Substitutions in an antibody Fv modelled against a Haloarcula HalOD1 domain protein

The starting design was an antibody Fv that had no reliably modelled position on its target, a HalOD1 output domain-containing protein from Haloarcula (the sequence may represent a single domain). All structures and binding outcomes here are computational predictions, and none was measured in an assay.

Target: MTTSSGGSEGFRVGAGESPGDAVLRCVAAEKGCEVLDLAPLQDTIDVHALDQLFEAPGVEALEFSYEGFDVSVEPDRIYLTEQQ

Starting design: VH: EVKLHQSGAELVNPGASVKISCKAPGYPPNHKWFEWVKQRPGHGLEWIGEINLYYGETNYNEKFKDKATFTADTSSNTAYMQLSSLTSDDSAVYYCAKGSYAYWGQGTTVTVSS VL: DIELTQSPSSMYASLGERVTITCKASQDIVAPTNWFQQKPGKSPKTLIYHIYLLTDGVPSRFSGSGSGQDYSLIISSLEFEDMGIYYCLQFSSYPLTFGGGTKLELK

Computed backbone of the complex, before any changes:
Amino acid sequence: MTTSSGGSEGFRVGAGESPGDAVLRCVAAEKGCEVLDLAPLQDTIDVHALDQLFEAPGVEALEFSYEGFDVSVEPDRIYLTEQQ
Amino acid sequence: EVKLHQSGAELVNPGASVKISCKAPGYPPNHKWFEWVKQRPGHGLEWIGEINLYYGETNYNEKFKDKATFTADTSSNTAYMQLSSLTSDDSAVYYCAKGSYAYWGQGTTVTVSS
Amino acid sequence: DIELTQSPSSMYASLGERVTITCKASQDIVAPTNWFQQKPGKSPKTLIYHIYLLTDGVPSRFSGSGSGQDYSLIISSLEFEDMGIYYCLQFSSYPLTFGGGTKLELK
């Protein structure tokens, strides 16, 4: 079963959930798989750096490609757009 | 302790409208989504909906879709909720929140007179 | 809509007692789940986020656990300042829903 992906709705980042963990959770949910089935996020982006970046008050968004998605990370939302 | 600042208490007549403001402080969390919550005595907490401060995107609880209207002012880092066609059922404390509820406003009491 | 059923709706407990408050979802929720404490006349305060993570300044006697449909807040040794109303919240699907609350009072 596939939930709606990307576009205007996005996925919610939980209170206190790290951006890296949120990306893994959202991508796994969108693909209908377990997090352990995904390629290591660390191979795409430094996860510690991602998490640290979003502790800064001025960061609006970060975008990268992961697991066949264009991923846009915001402080409180993640947007996934399926790549072709 | 970071707190959101809400507008003051309202005493209004049935059928009127009220507009509640919620301002994030000057050095705020960078979260863009504002949440709105209703609390009536004996009814607990109800999610009204949310607005993205910068893009204006909204998500409403269907129950409140015809009652509440969200707007925002990016320059003042302020979200607004207008409640229309007020009845006694709308008498409640209304809260705003940010950061997936890490930060709460102090609440705004709306009392609809009979 | 995902319903969250809190148990008990109210309870009395003695100082030093272990208190358990439960939150049962009508379907599996994956996270995040938060717990809030509300004192009379005050806004809610987040105690626990993401099921088990304590917010800064929250005493270690508070803990949370759960998965699937079943979530719990535990106070290992009740203190006077722990009285109030406790709520759970789910973020797994729209609309966001809160539990009905658990009022905790001293015996």

Numbering is sequential along each chain. Binder residues are marked VH or VL, and unmarked residues belong to the target. Each variant was built on and compared with the running best, initially the starting design.

1. The first variant changed VH P to K at position 28 and N to D at 30, both in CDR-H1, and S to Y at 100 in CDR-H3. The original residues had no assignable contacts. It was predicted to bind worse. Two added charges and an aromatic ring left its placement unresolved.

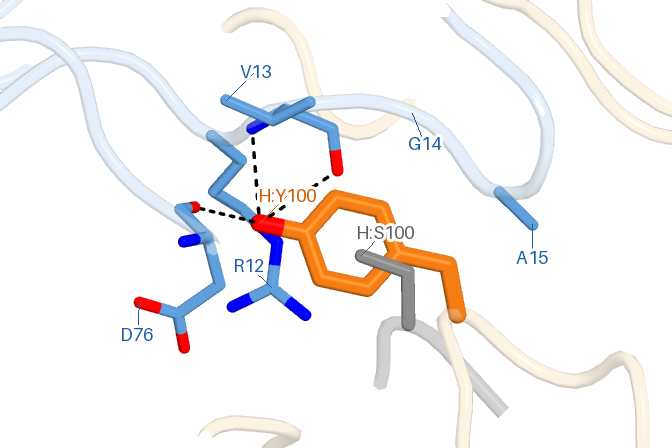
VH S to Y at position 100 near R12, V13 and D76, with the old side chain gray, the new one orange and target residues blue. Dashes in these pictures mark polar contacts in a single prediction; the description keeps to bonds found in a majority of the models.

2. VH N to W at position 30 and S to F at 100 replaced two small polar residues, neither with known partners, with aromatic ones. The pair was predicted to weaken binding. The extra hydrophobic surface yielded no dependable model of the complex.

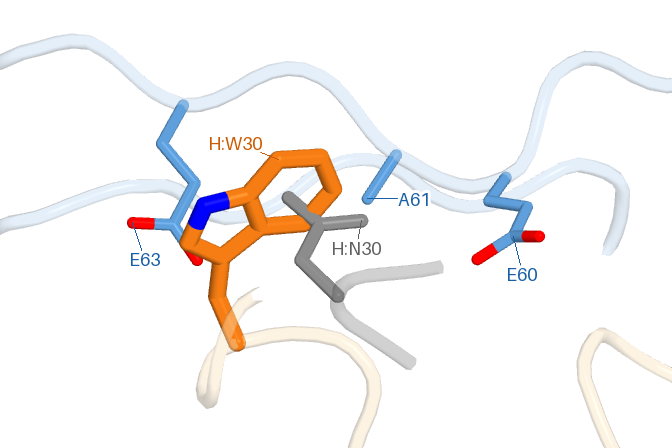
VH N to W at position 30 near E60, A61 and E63, with the old binder laid onto the new pose.

3. This variant combined VH N to R at position 52 (CDR-H2), VH S to V at 100 and VL F to Y at 91 (CDR-L3), all sites without established contacts. It was predicted to bind worse. Its docking remained uncertain, leaving no structural explanation.

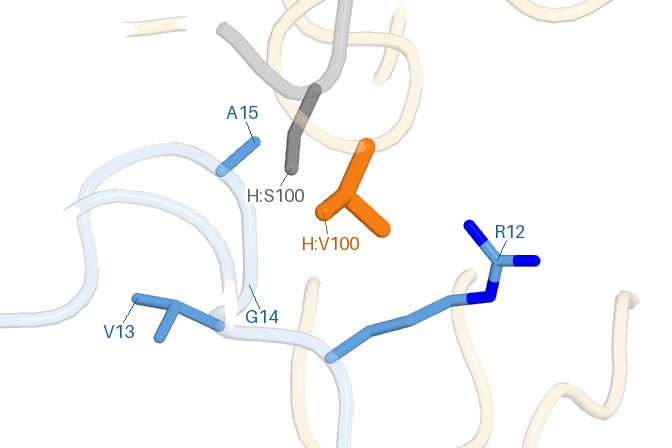
VH S to V at position 100 beside target residues R12 to A15.

4. VH N to G at position 30 and G to N at 99 (CDR-H3) were joined by VL Y to R at framework position 49 and F to H at 91. The old residues had no defined partners. Binding was predicted to weaken, and again no trustworthy interface emerged.

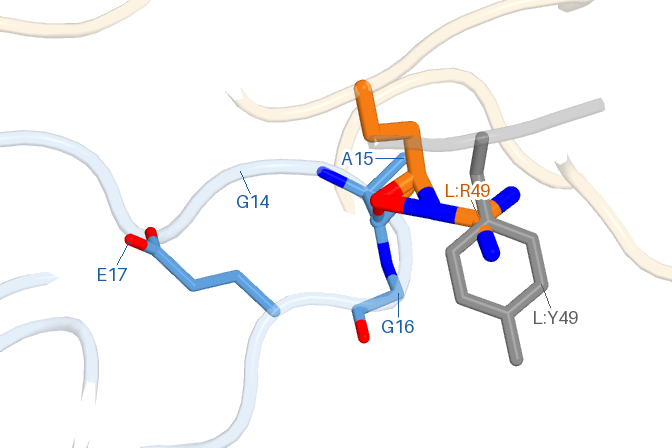
VL Y to R at position 49 beside target residues G14 to E17.

5. The substitutions were VH G to R at position 99, VL L to T at 53 (CDR-L2) and VL L to I at 96 (CDR-L3), where prior contacts were likewise unknown. The Fv was predicted to bind worse and still lacked a settled position. The starting design remained the running best.

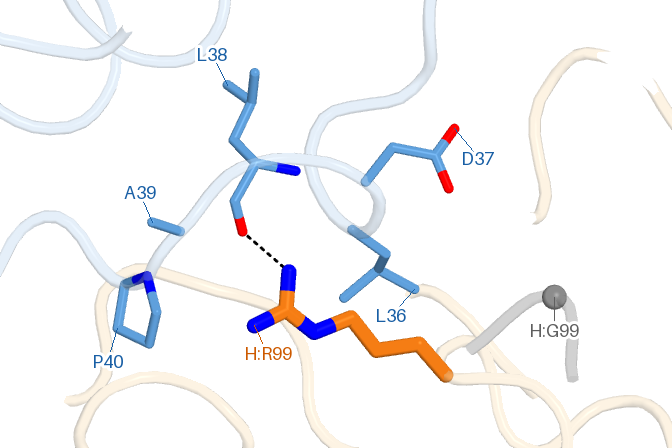
VH G to R at position 99 near target residues L36 to P40, with the old binder laid onto the new pose.

6. Three sites without assignable contacts received basic residues: VH H to R at position 31 (CDR-H1), VH Y to K at 55 (CDR-H2) and VL V to R at 30 (CDR-L1). The variant was predicted to bind far better and became the running best. VH R31 formed a salt bridge with D76, packed against V13 and D76, and hydrogen-bonded to the backbones of V13, G14 and P75. VH K55 paired with E74, while VL R30 only grazed E30. Long, positive side chains probably suited the acidic patch at E74 and D76, although no substitution was tested alone.

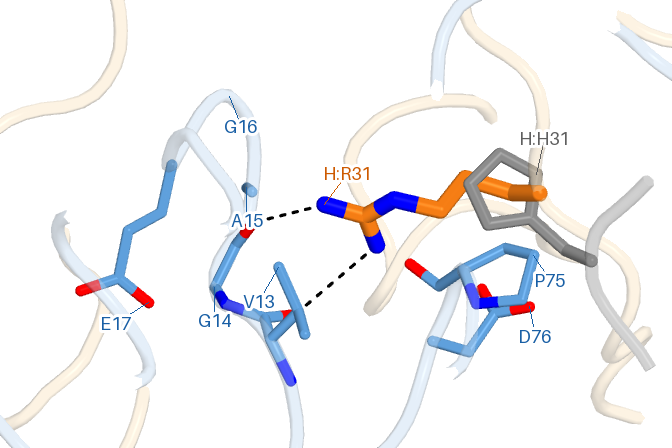
VH H to R at position 31 among V13, G14, P75 and D76.

7. VL P to L at position 32 (CDR-L1) replaced a residue lightly touching R25, and VL S to M at 92 (CDR-L3) replaced one with no persistent contact. Together they were predicted to weaken binding. VL L32 only brushed F11, and VL M92 only brushed G6. VH P29 gained packing with P57 and VL Y94 with E9, but VH N30 lost its contacts with A56 and P57. The larger side chains apparently found little to pack against.

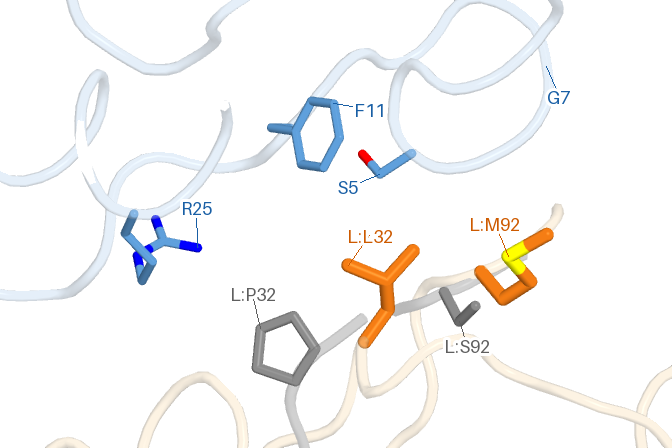
VL S to M at position 92 and P to L at 32, with S5, G7, F11 and R25.

8. VH R to M at position 31 was combined with VL S to A at both 92 and 93. The arginine had engaged D76, V13, G14 and P75, whereas neither serine had a lasting partner. The variant was predicted to bind much worse. VH M31 kept only packing with D76, the alanines made no stable contacts, the Fv shifted and VH N30 lost A56. Methionine lacks arginine's charge and side-chain hydrogen-bond donors, a plausible cause that this combination could not isolate.

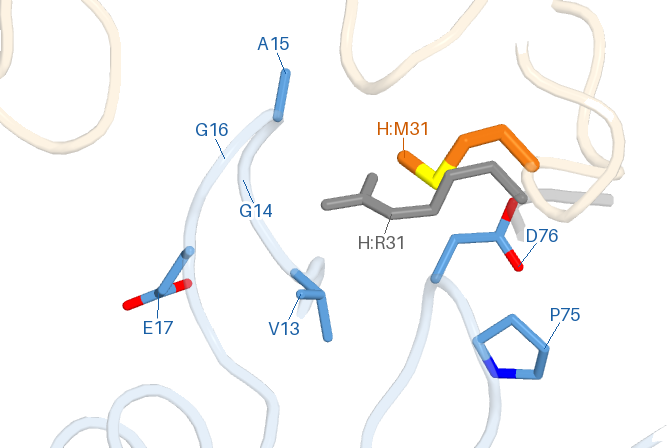
VH R to M at position 31 among V13, G14, P75 and D76.

9. VH N to S at position 30 accompanied three CDR-L3 substitutions: VL S to M at 92, S to Y at 93 and L to P at 96. The asparagine had packed against E55, A56 and P57 and hydrogen-bonded to the A56 backbone. The serines had been unengaged, and the leucine had rested against R12. The set was predicted to strengthen binding and was carried forward. In a shifted pose, VH S30 met P75, VL M92 packed against F11 and R25, VL Y93 grazed A29 and VL P96 retained R12. VL R30 gained A29 and a hydrogen bond to the C33 backbone, while VL P32 settled against R25. This broader VL contact with the target helix may have outweighed the loss of several VH R31 contacts, including its D76 salt bridge. The same methionine had found little in variant 7, suggesting that its fit depended on context.

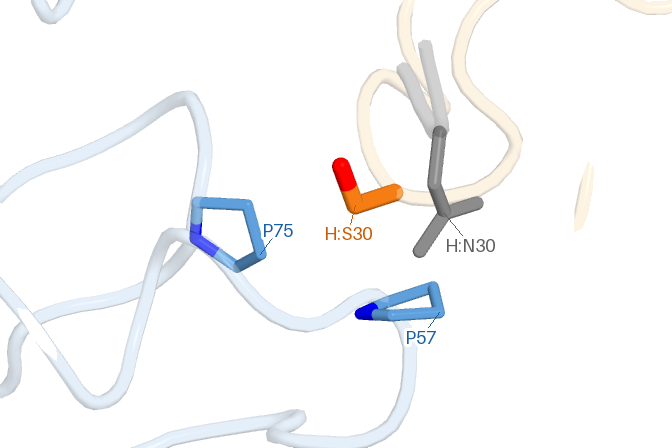
VH N to S at position 30 near P57 and P75, with the old binder laid onto the new pose.

10. VL L to A at position 53 shortened a residue with no regular target contact. VL Y to F at 94 (CDR-L3) altered one that packed against E9 and R12 and hydrogen-bonded to the E9 backbone. The result was predicted to bind worse. VL A53 remained unengaged, and VL F94 kept only its packing with E9, which VH N59 now also touched. Removing the hydroxyl may have loosened the ring's fit in this polar site, though the alanine could have contributed.

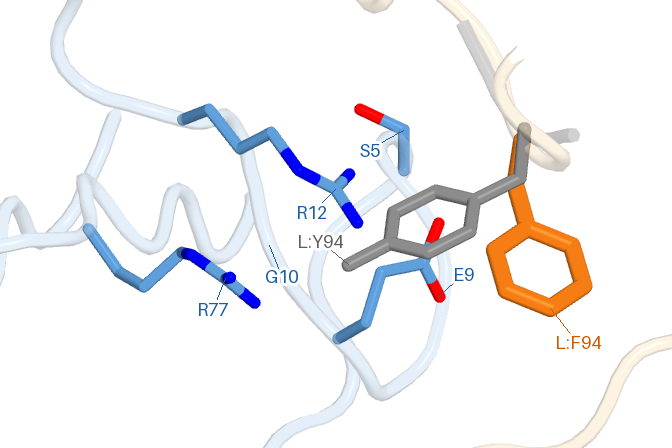
VL Y to F at position 94 near E9, G10, R12 and R77.

11. In CDR-L2, VL I to T at position 51 and L to N at 53 exchanged hydrophobic residues for polar ones. Neither original made sustained contact with the target. This variant was predicted to bind better and became the running best. The new residues also stayed clear of the target, but neighbouring VL H50 gained a hydrogen bond to E17, and VL R30 gained packing with R25. The effect was probably indirect, perhaps through the positioning of the loops.

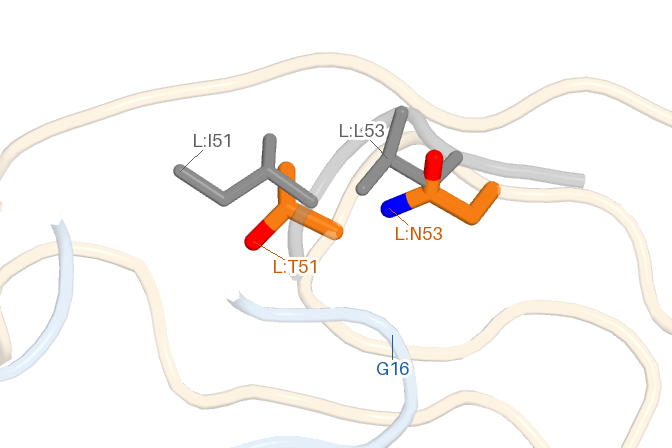
VL L to N at position 53 and I to T at 51, with target G16.

12. This variant carried VH S to K at position 30 and E to W at 50 (CDR-H2), plus VL Y to M at 94 and P to W at 95. VH S30 had touched P75, and VH E50 had formed salt bridges with R12 and R77. VL Y94 had packed against E9 and R12, and VL P95 had skimmed M1 and T2. The substitutions were predicted to weaken binding greatly. The Fv could no longer be placed reliably. Losing a carboxylate between two target arginines and adding two bulky tryptophans were both plausible causes.

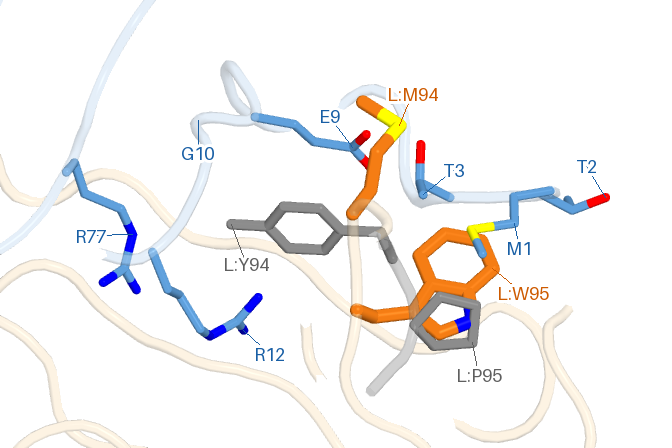
VL Y to M at position 94 and P to W at 95 near M1, T2, E9 and R12, with the variant laid onto the earlier design's pose.

13. VH S to N at position 30 was paired with VL F to G at 91. The serine had lain against P75, and the phenylalanine against R12 and G14. The variant was predicted to bind far worse. VH N30 hydrogen-bonded to the F54 backbone, and VL G91 offered only a backbone hydrogen bond to R12. VH R31 regained its D76 salt bridge and some packing appeared elsewhere, but VH E35 lost its salt bridge with R77, and VL R30 lost R25 and A29. Removing the ring may have deprived the R12 loop of support.

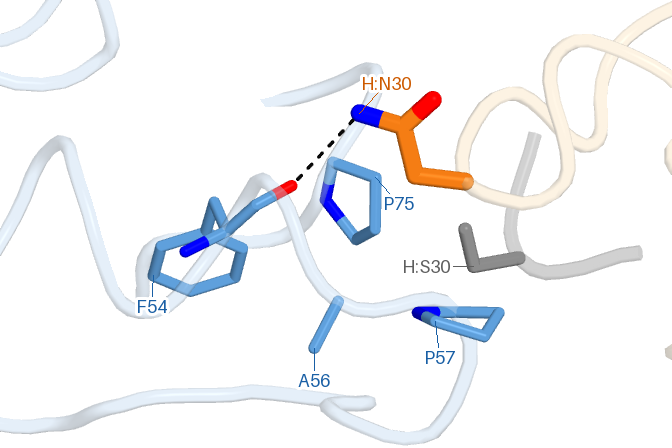
VH S to N at position 30 near F54, A56, P57 and P75, with the old binder laid onto the new pose.

14. VH P to D at position 29 (CDR-H1) came with VL R to F at 30, P to L at 32 and F to G at 91. VH P29 had no consistent partner. VL R30 had engaged R25, A29 and the C33 backbone, VL P32 had touched R25, and VL F91 had covered R12 and G14. Binding was predicted to weaken sharply. The pose moved: VH D29 grazed P57, VL F30 was disengaged, VL L32 kept R25 and VL G91 bonded through its backbone to S4. VH R31 and K32 gained contacts, but VH E35 lost its R77 salt bridge and VL H50 lost E17. The weakened VL side of the interface probably outweighed those gains.

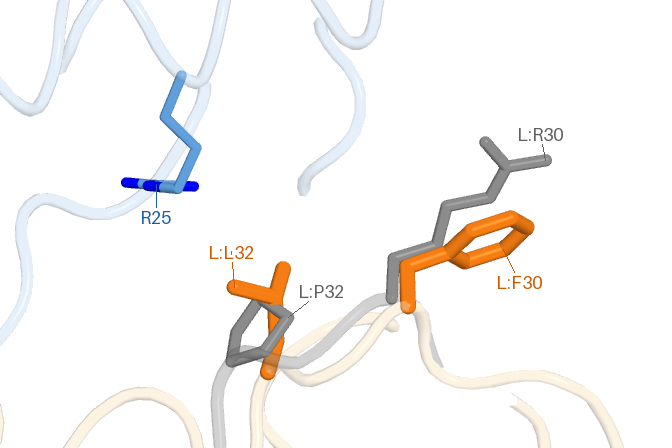
VL R to F at position 30 and P to L at 32 near R25, with the old binder laid onto the new pose.

15. VH S to N at position 30 was combined with VH A to V at 102 (CDR-H3). The serine had packed against P75, and the alanine had lightly touched A15. This pair was predicted to bind worse. Both slightly larger replacements kept the same partners, so the contacts did not explain the difference.

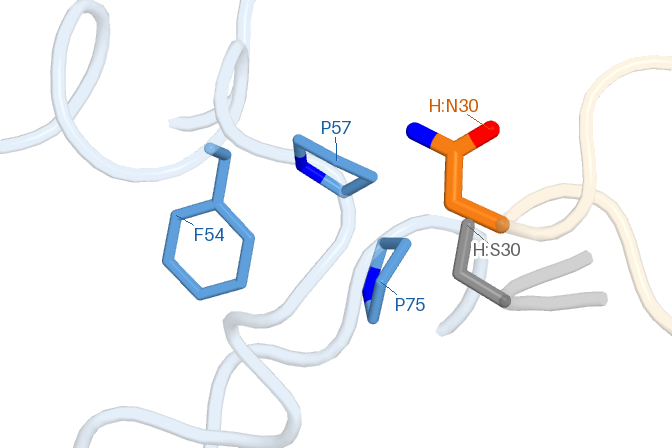
VH S to N at position 30 with F54, P57 and P75.

16. VH S to N at position 30 and VL P to L at 32 replaced residues resting against P75 and R25, respectively. They were predicted to weaken binding substantially. The Fv shifted, with VH N30 returning to A56 and P57 and VL L32 only brushing S5. VH R31 and K32 gained contacts, including the D76 salt bridge, but VH E35 lost its R77 salt bridge and VL R30 lost R25 and A29. The pair seemed to draw the Fv away from the target helix.

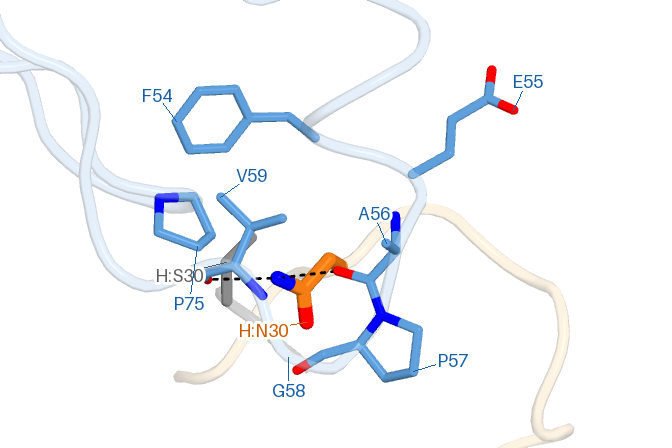
VH S to N at position 30 near E55, A56, P57 and P75, with the old binder laid onto the new pose.

The overall best was variant 11, which had a confidently modelled interface and was predicted to bind far better than the starting design. It carried the substitutions of variants 6, 9 and 11.

Final design: VH: EVKLHQSGAELVNPGASVKISCKAPGYPPSRKWFEWVKQRPGHGLEWIGEINLYKGETNYNEKFKDKATFTADTSSNTAYMQLSSLTSDDSAVYYCAKGSYAYWGQGTTVTVSS VL: DIELTQSPSSMYASLGERVTITCKASQDIRAPTNWFQQKPGKSPKTLIYHTYNLTDGVPSRFSGSGSGQDYSLIISSLEFEDMGIYYCLQFMYYPPTFGGGTKLELK

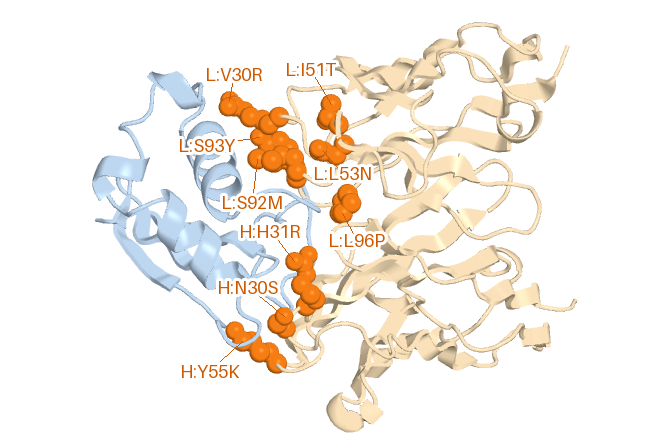
The whole final complex, with the target pale blue, the binder pale orange and side chains that differ from the start as orange spheres.

The predictions favored complementary charges surrounded by close packing. Target R12 and R77 were best met by acidic VH E35 and E50, with aromatic VH W33 against R77 and VL F91, Y94 and P96 around R12. The acidic patch favored long basic residues: VH K55 formed a salt bridge with E74 and VH R31 packed against D76, beside small VH S30 on P75. Along the helix, the models favored VL R30 against R25 and A29, compact VL P32 on R25, and flexible, hydrophobic VL M92 between F11 and R25. Polar VL T51 and N53 accompanied the hydrogen bond from VL H50 to E17.

The predictions disfavored combinations that removed the VH E50 carboxylate, the VH R31 or VL R30 arginine, the VL F91 ring or the VL Y94 hydroxyl, as well as those that placed leucine at VL 32 or restored asparagine at VH 30. None of these substitutions was tested alone. Regaining the D76 salt bridge never compensated in variants that lost the VH E35 bridge to R77 and the VL R30 packing on the helix, so the models favored keeping both chains engaged over enriching the contacts of one loop.